# Substitutions in a Minibinder Against a Bacterial Fido Domain-Containing Protein

The target was a Fido domain-containing protein from Bacteria, and the binder was an 85-residue minibinder.

Target sequence: MLQPWFLDIDHTMQLHRSLIETYGGSEGIRDVGLPHSALAMPQASFGGEFLHRDLFEMAAAYLYHIVQNHPFIDGNKRTGAAAAIIFLSMNDMELIVEDS

Starting binder sequence: ERRAVYRPRKSPSSREDKNERVQDLIAEVVAAFDDLEYLAKLFAGILRSSRNPEGVERALAEFLALAKDAGIDPEDAEKFLKKFR

Backbone model:
């Protein structure tokens, strides 16, 4: 796997703020270390190899870890899900709906 | 039957300002986030496209929890997800 693009904290904070503005809830971070911990997991590596075998596992890791770490007061599920979607698009993956 | 799958774009964007792309994507994704069918297609695509469905399936539980928080019956959310899987 080539080097993926990954969301950073600034991207994630912009996303969180936009979701709160659009859908409501209280803006804010519950614990300053938790956003960084959640964002580290999609790109976690061991021995020079990513732990996640493909982009889709990495995308799922955004949703899973942002929700589980609960870094924000509100909007954790939306922020996690949106981060996964943005990650895939920034890595040039396109969703296709096909008839079978 | 319709299926959702992720594929590489045929002509990857190589010269766009990535910061501008991210900002445009945030606006686009946020605007669509109240559409369960849209979200279901995206997560079905993730599940179908991954080589390791077990790891992805844990995140599916968080998707279903998101739908429940939005007031959508989890059975309806699963039905939409299966529609595209």
């Amino acid at each position: 796997m080539l080097q993926p693009w990954f969301l950073d904290i600034d991207h994630t904070m912009q996303l969180h703020r936009s979701l709160i503005e659009t859908y409501g809830g209280s803006e804010g971070i519950r614990d300053v270390g938790l956003p960084h911990s959640a964002l580290a997991m999609p790109q976690a590596s061991f021995g020079g190899e990513f732990l996640h075998r493909d982009l889709f596992e990495m995308a799922a890791a955004y949703l899973y870890h942002i929700v589980q770490n609960h870094p924000f007061i509100d909007g954790n599920k939306r922020t996690g899900a949106a981060a996964a979607i943005i990650f895939l698009s920034m890595n040039d993956m396109e969703l296709i709906v096909e008839d079978s | 039957e319709r299926r959702a799958v992720y594929r590489p774009r045929k002509s990857p964007s190589s010269r766009e300002d990535k910061n501008e792309r991210v900002q445009d994507l945030i606006a686009e994704v946020v605007a669509a986030f109240d559409d369960l069918e849209y979200l279901a297609k995206l997560f079905a695509g993730i599940l179908r496209s991954s080589r390791n469905p077990e790891g992805v399936e844990r995140a599916l539980a968080e998707f279903l929890a998101l739908a429940k928080d939005a007031g959508i019956d989890p059975e309806d959310a699963e039905k939409f997800l299966k529609k595209f899987r």

All structures and outcomes described here were computed by predictive models; none was measured in an experiment. Each step was compared with the best design so far, called the template.

## 1. V to A at position 5 and I to V at position 46

With these two substitutions, the binder was predicted to be poorer than the template, which was kept. Position 5 lies on the binder's first strand, and its backbone pairing with the target's I96 survived. Position 46, on the second helix, had covered the target's F56 and L88, and valine left only marginal contact with them. The smaller side chain probably filled this apolar patch less well, although the paired change prevents a firm assignment.

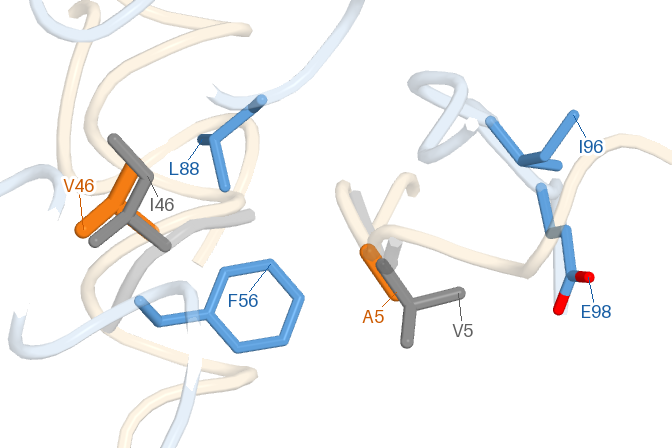
V5A and I46V, with the old side chains in gray, the new ones in orange and the target's F56, L88, I96 and E98 in blue. The close-ups each come from a single predicted structure, whose polar contacts are dashed; the text goes by what most predictions agree on, which may be fewer bonds.

## 2. R to I at position 21 and K to V at position 41

Predicted binding was down against the template, which stayed in place. On the binder's first helix, R21 had formed a salt bridge with the target's D92, a hydrogen bond to the backbone of S89 and a contact with M90. I21 touched W5 instead. On the second helix, the residue at position 41 moved its contact from the target's V97 to L95. Isoleucine cannot pair with an acid, but the contacts do not establish that this loss was decisive.

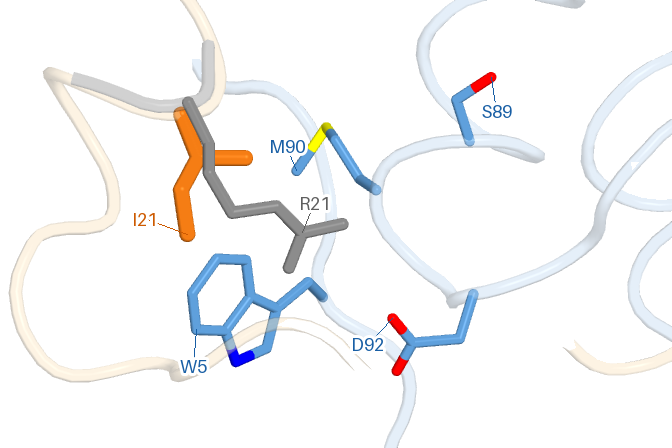
R21I beside the target's W5, S89, M90 and D92.

## 3. F to G at position 43 and N to R at position 52

What happened to predicted binding here was a large fall, and the template was retained. F43, on the binder's second helix, had rested against the target's L63 and A81; G43 held no lasting contact. In the following loop, R52 gained a salt bridge with the target's E57 but sat near the like-charged R53. The likelier cause was the missing aromatic side chain, since glycine has nothing with which to cover an apolar surface.

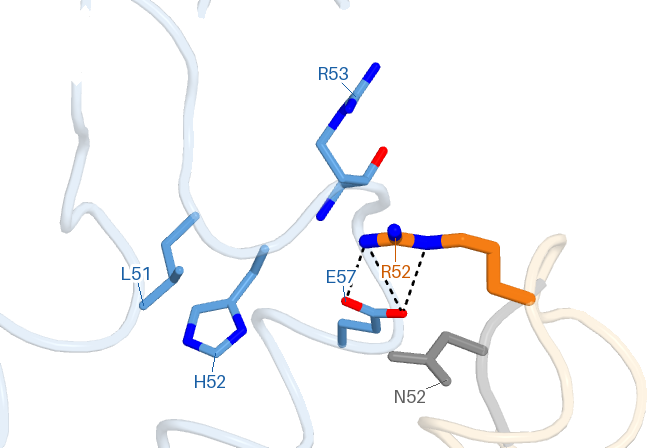
N52R beside the target's L51, H52, R53 and E57.

## 4. F to Y at position 33 and D to P at position 34

The computed result was weaker binding to the target, so neither substitution was carried forward. F33, near the end of the binder's first helix, had been surrounded by the target's L19, Y23, R78, A81, A82 and I85. Y33 kept only L19 and R78, along with its backbone hydrogen bond to Y23. P34 still touched Y23 but lost its own backbone hydrogen bond there. The added hydroxyl may have suited the largely apolar pocket poorly.

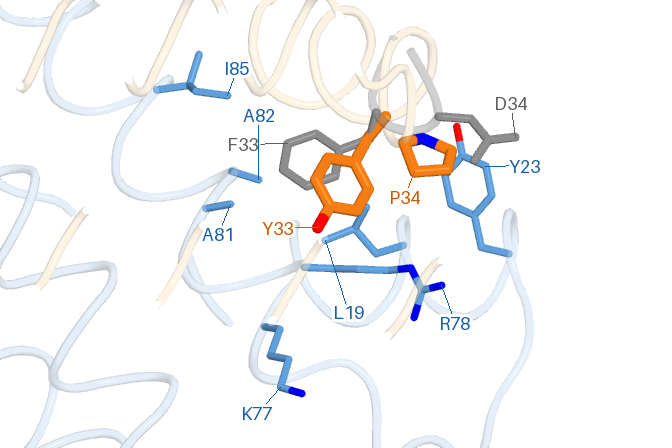
F33Y and D34P beside the target's L19, Y23, K77, R78, A81, A82 and I85.

## 5. S to T at position 49 and F to E at position 63

This pair likely gave a poorer binder than the template, which remained unchanged. T49, on the binder's second helix, kept the contact with the target's F56. On the third helix, position 63 exchanged a marginal contact with L63 for an equally marginal one with K77. Nearby, the binder's E62 lost L63 and V67, and its A65 lost K77. A negative charge near K77 should be tolerable, so the direct contacts at position 63 do not explain the decline.

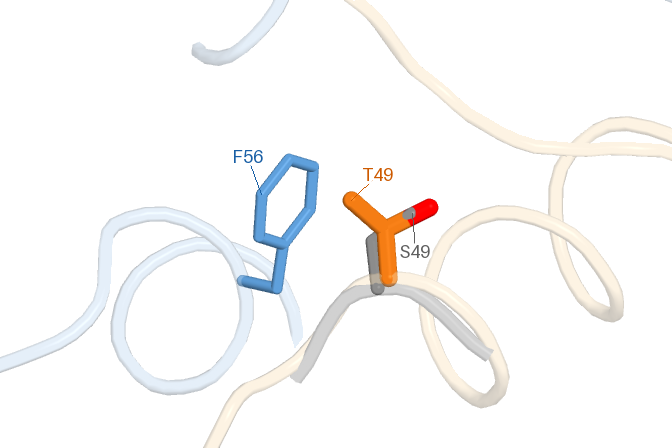
S49T beside the target's F56.

## 6. F to Y at position 63 and L to K at position 66

Binding was predicted to be down relative to the template, and both substitutions were dropped. Y63 reached more of the target than phenylalanine had, touching L63, V67 and K77. L66, also on the binder's third helix, had lain against K77 and R78; K66 turned to V67 and Q68. E62 and A65 lost the same contacts as in the previous step. Placing a positive lysine near two basic target residues may have been unfavorable.

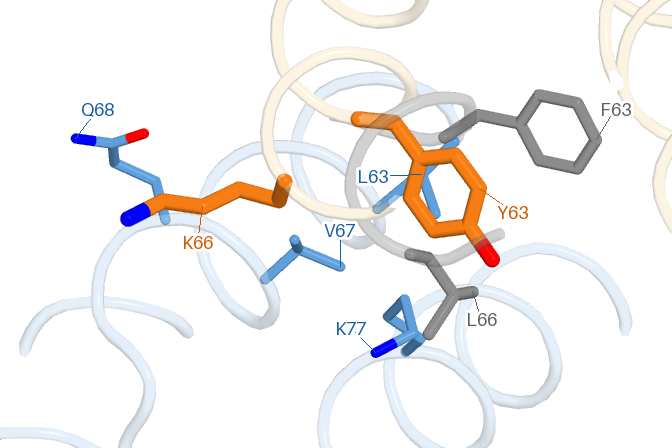
F63Y and L66K beside the target's L63, V67, Q68 and K77, with the old binder laid onto the new pose.

## 7. S to F at position 49 and R to M at position 58

What happened to predicted binding was that it went down, leaving the template as it was. F49 still lay against the target's F56, while M58, on the binder's third helix, added V67 and Q68 to the existing contact with Y64. Elsewhere, the binder's R9 shifted its salt bridge from D92 to E94, and L66 lost K77. More apolar contact did not bring a better prediction, and the contacts offer no clear reason.

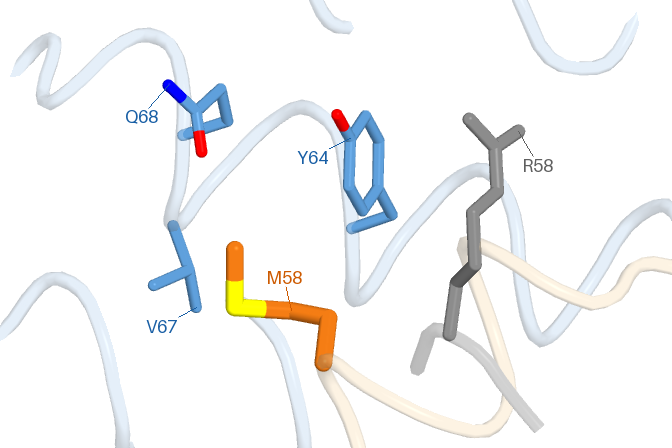
R58M beside the target's Y64, V67 and Q68.

## 8. R to Y at position 21 and S to W at position 50

Weaker binding to the target was computed for this pair, so the template stood. Y21 gave up all the contacts of R21 with S89, M90 and D92 and rested on W5. In the loop after the binder's second helix, W50 replaced a hydrogen bond to the target's D54 with packing against A60. The binder's I46 also lost L88, and N52 lost E57. The large tryptophan may have disturbed its neighbors, though Y21 could have contributed.

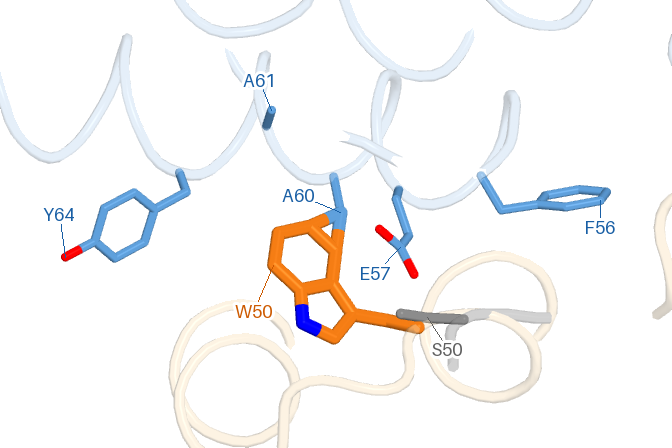
S50W beside the target's F56, E57, A60, A61 and Y64, with the old binder laid onto the new pose.

## 9. R to E at position 9 and P in place of R at position 21

This binder was likely on par with the template, which was not replaced. E9, in the loop after the binder's first strand, kept its backbone pairing with the target's D92 but lost the salt bridge and brought a negative charge near D92 and E94. P21 made no lasting contact. Charge alone would have suggested a decline, so the contacts do not account for the level result. They do suggest that the loss of R21's contacts was not enough to explain steps 2 and 8.

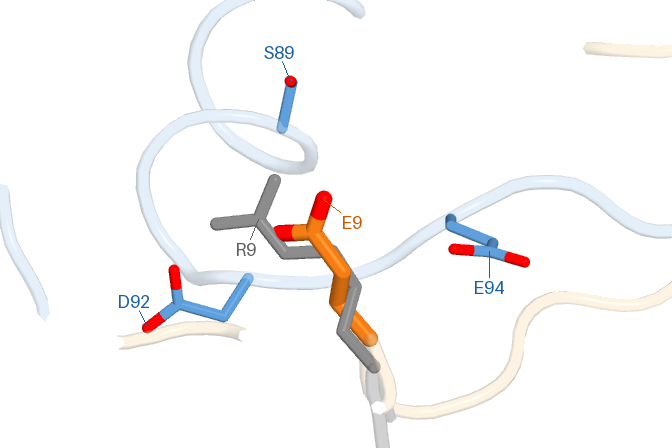
R9E beside the target's S89, D92 and E94.

## 10. I to P at position 26 and F to Q at position 33

Predicted binding was far down against the template, and neither change was kept. P26, within the binder's first helix, exchanged the target's L15 for I85 and I86. Q33 retained only a marginal contact with R78, losing the rest of the pocket and the backbone hydrogen bond to Y23. Glutamine is polar and lacks an aromatic ring, which probably suited this pocket badly. Proline can also disrupt a helix, so the blame cannot be divided.

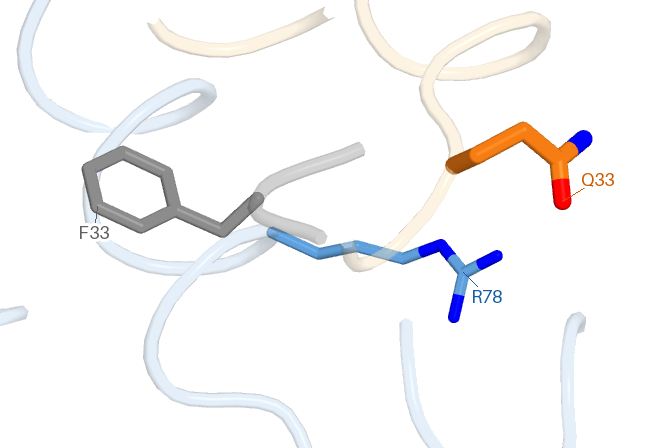
F33Q beside the target's R78, with the old binder laid onto the new pose.

## 11. F to W at position 33 and N to H at position 52

What happened to predicted binding was another large drop, and the template was preserved. W33 kept every listed contact of F33, including the backbone hydrogen bond to the target's Y23. H52 still touched E57 but lost its hydrogen bond. Farther away, the binder's R9 lost its salt bridge with D92, and V29 lost I85. The contacts do not explain so large a fall; tryptophan's extra bulk is one possible reason.

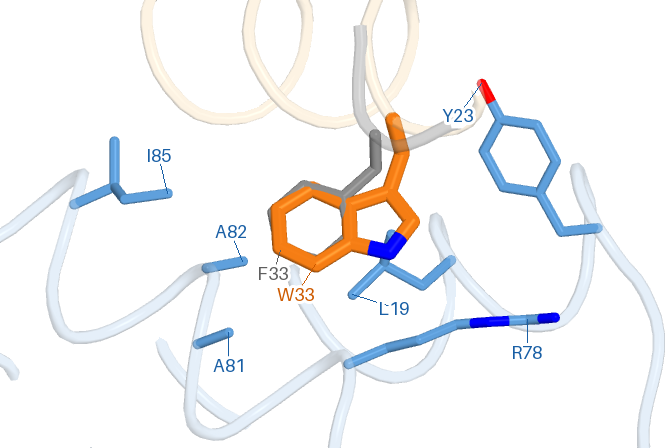
F33W beside the target's L19, Y23, R78, A81, A82 and I85.

## 12. Y to L at position 6 and R to N at position 51

The computed outcome was weaker binding to the target, and the template did not change. Y6, on the binder's first strand, had spanned the target's F56, L88, M93, E94 and L95. L6 kept F56, M93 and L95 only. In the loop, N51 lost the backbone hydrogen bond to D54. Leucine is apolar but has no aromatic ring, which may explain its narrower coverage.

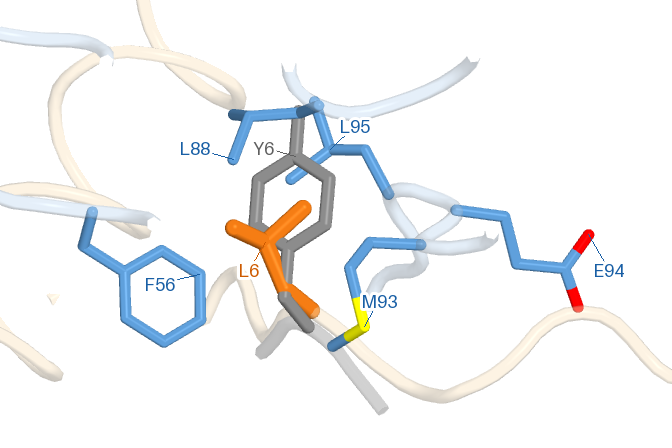
Y6L beside the target's F56, L88, M93, E94 and L95.

## 13. I to E at position 26 and N to H at position 52

The resulting binder was likely on par with the template, which was retained. E26 kept the target's L15 and added I86. H52 stayed against E57 and gained a hydrogen bond and packing with R53. Position 26 apparently tolerated a charged side chain, perhaps because its carbon chain could still cover apolar surface. The level result also makes H52 a less likely sole cause of the fall in step 11.

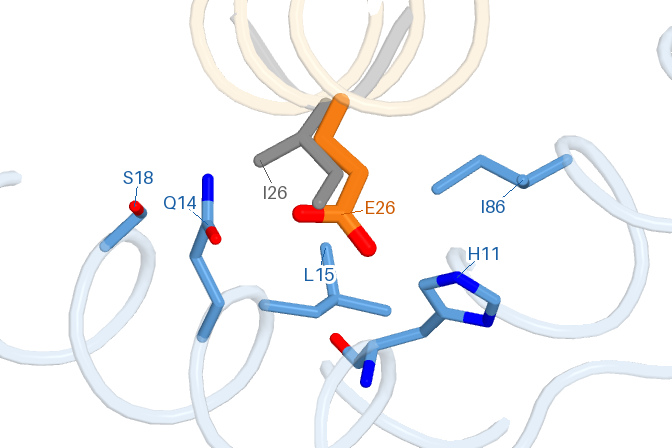
I26E beside the target's H11, Q14, L15, S18 and I86.

## 14. L to Q at position 42 and S to H at position 49

Predicted binding was up against the template, and both substitutions were carried forward. On the binder's second helix, Q42 kept its contacts with the target's I85 and L95, and H49 kept F56. Elsewhere, the binder's R3 gained a salt bridge with E98, and R51 gained a backbone hydrogen bond to E57. Because the contacts at the two changed positions were the same as before, they do not show which substitution helped, or why.

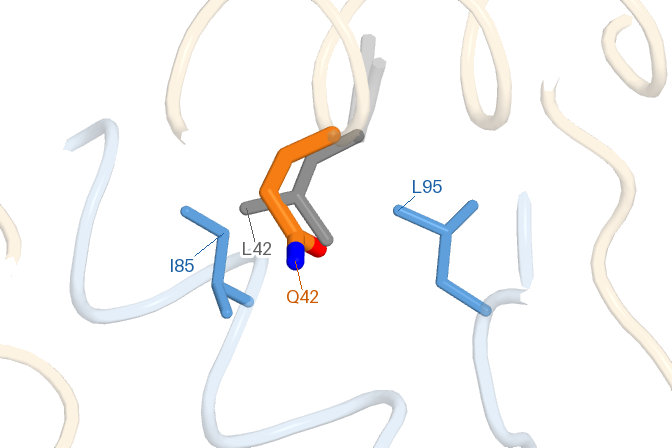
L42Q beside the target's I85 and L95.

## 15. R to A at position 58 and E to I at position 62

What happened to predicted binding was that it went up, and this pair joined Q42 and H49 in the template. Both positions lie on the binder's third helix. A58 still touched the target's Y64, and I62 kept L63 and V67. An apolar isoleucine probably suited those two apolar residues better than a charged glutamate, although the contribution of A58 was not isolated.

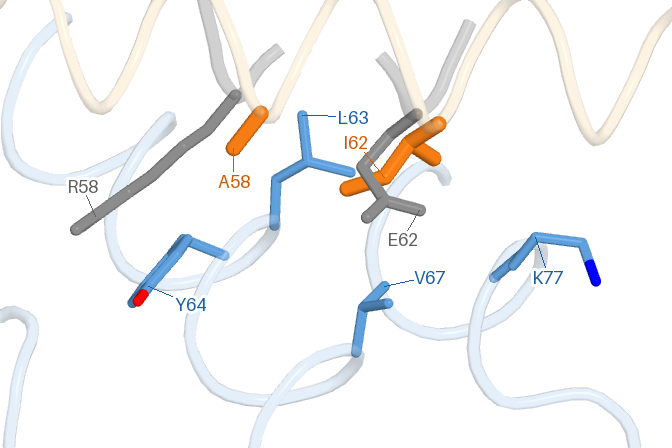
R58A and E62I beside the target's L63, Y64, V67 and K77.

## 16. Y to W at position 6 and D to G at position 34

Computed binding to the target was essentially unaltered, so the template was kept. W6 held all five target residues touched by Y6. G34 kept its backbone hydrogen bond to Y23 but lost the packing there, while the binder's A31 gained a backbone hydrogen bond to the same residue. Tryptophan, another large aromatic, seemed an acceptable substitute for tyrosine.

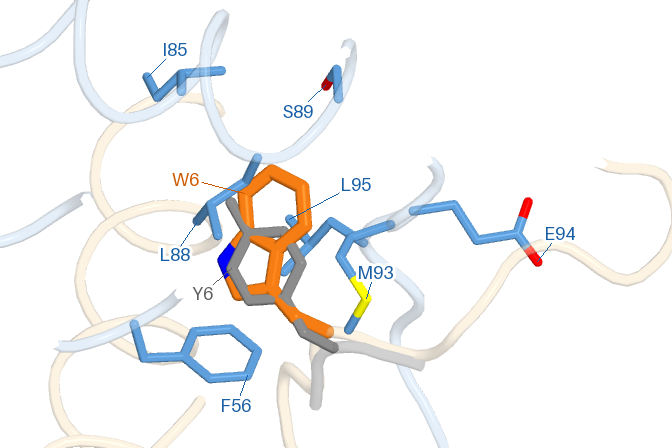
Y6W beside the target's F56, I85, L88, S89, M93, E94 and L95.

## 17. K to S at position 18 and I to W at position 62

This was likely a poorer binder than the template, which remained in force. S18, on the binder's first helix, made only marginal contact with the target's W5 and M90, where K18 had lain firmly against M90. W62 kept L63 and V67 and added Y64. The shorter serine may have covered too little surface, but an oversized side chain at position 62 could also have been responsible.

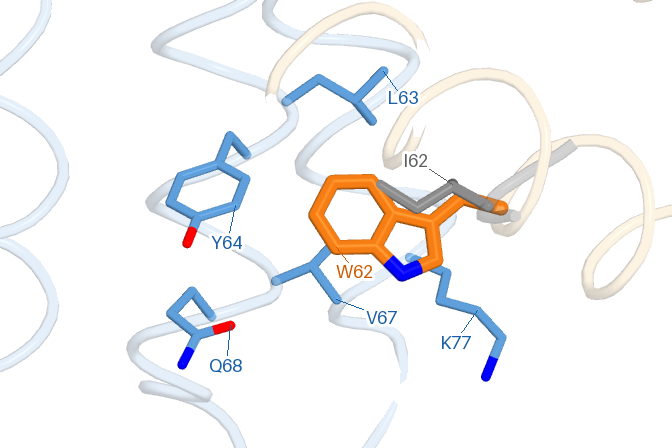
I62W beside the target's L63, Y64, V67, Q68 and K77.

## 18. Y to I at position 6 and H to I at position 49

Predicted binding was far down against the template, and both substitutions were rejected. I6 lost the target's L88 and E94, just as L6 had, while I49 still touched F56. The binder's R3 and R7 lost their salt bridges with E98 and E94. Isoleucine again lacked the aromatic ring of tyrosine, a plausible contributor, though the change at position 49 was not tested separately.

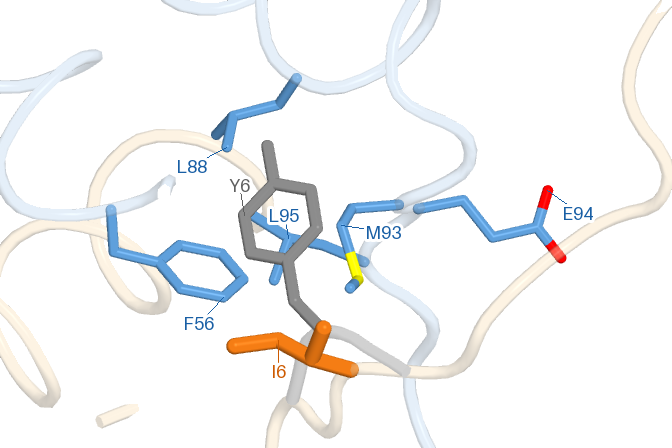
Y6I beside the target's F56, L88, M93, E94 and L95.

## The final design

The overall best was the design from step 15, carrying L42Q, S49H, R58A and E62I. It was predicted to be a far better binder than the starting design.

Final binder sequence: ERRAVYRPRKSPSSREDKNERVQDLIAEVVAAFDDLEYLAKQFAGILRHSRNPEGVEAALAIFLALAKDAGIDPEDAEKFLKKFR

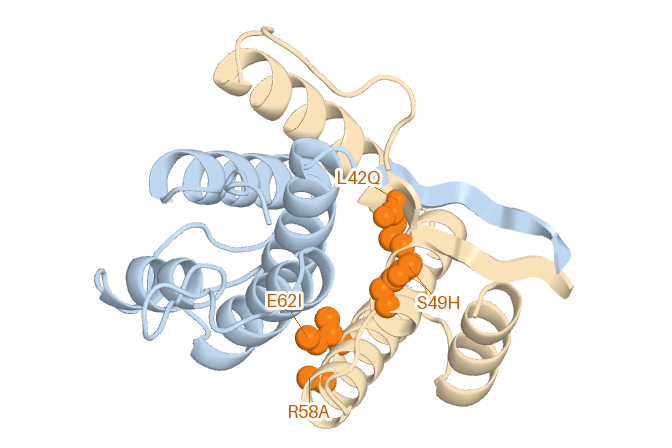
The whole final complex, with the target in pale blue, the binder in pale orange and the side chains that differ from the start as orange spheres.

## What this target wants from a binder

The predictions favored a first strand whose backbone pairs with the target's strand from E94 to S100. Within it, position 6 called for a large aromatic: tryptophan matched tyrosine, while both pairs containing an aliphatic replacement fared worse.

On the first helix, phenylalanine was favored at position 33, in the pocket around L19, Y23, A81, A82 and I85. Tyrosine, glutamine and tryptophan all appeared in poorer designs. On the second helix, F43 and I46 seemed best left as sizeable apolar residues, while Q42 and H49 were supported only as a pair. On the third, a medium-sized apolar residue at position 62 suited L63 and V67, with A58 accompanying the gain.

Basic residues facing D92, E94 and E98 made sensible charge pairs, yet the level result of step 9 cautions against treating R9 or R21 as indispensable. The predictions advised against emptying the apolar pockets and against adding lysine near K77 and R78. They also showed that more contact does not guarantee a better design. Since every step changed two positions, these lessons remain provisional.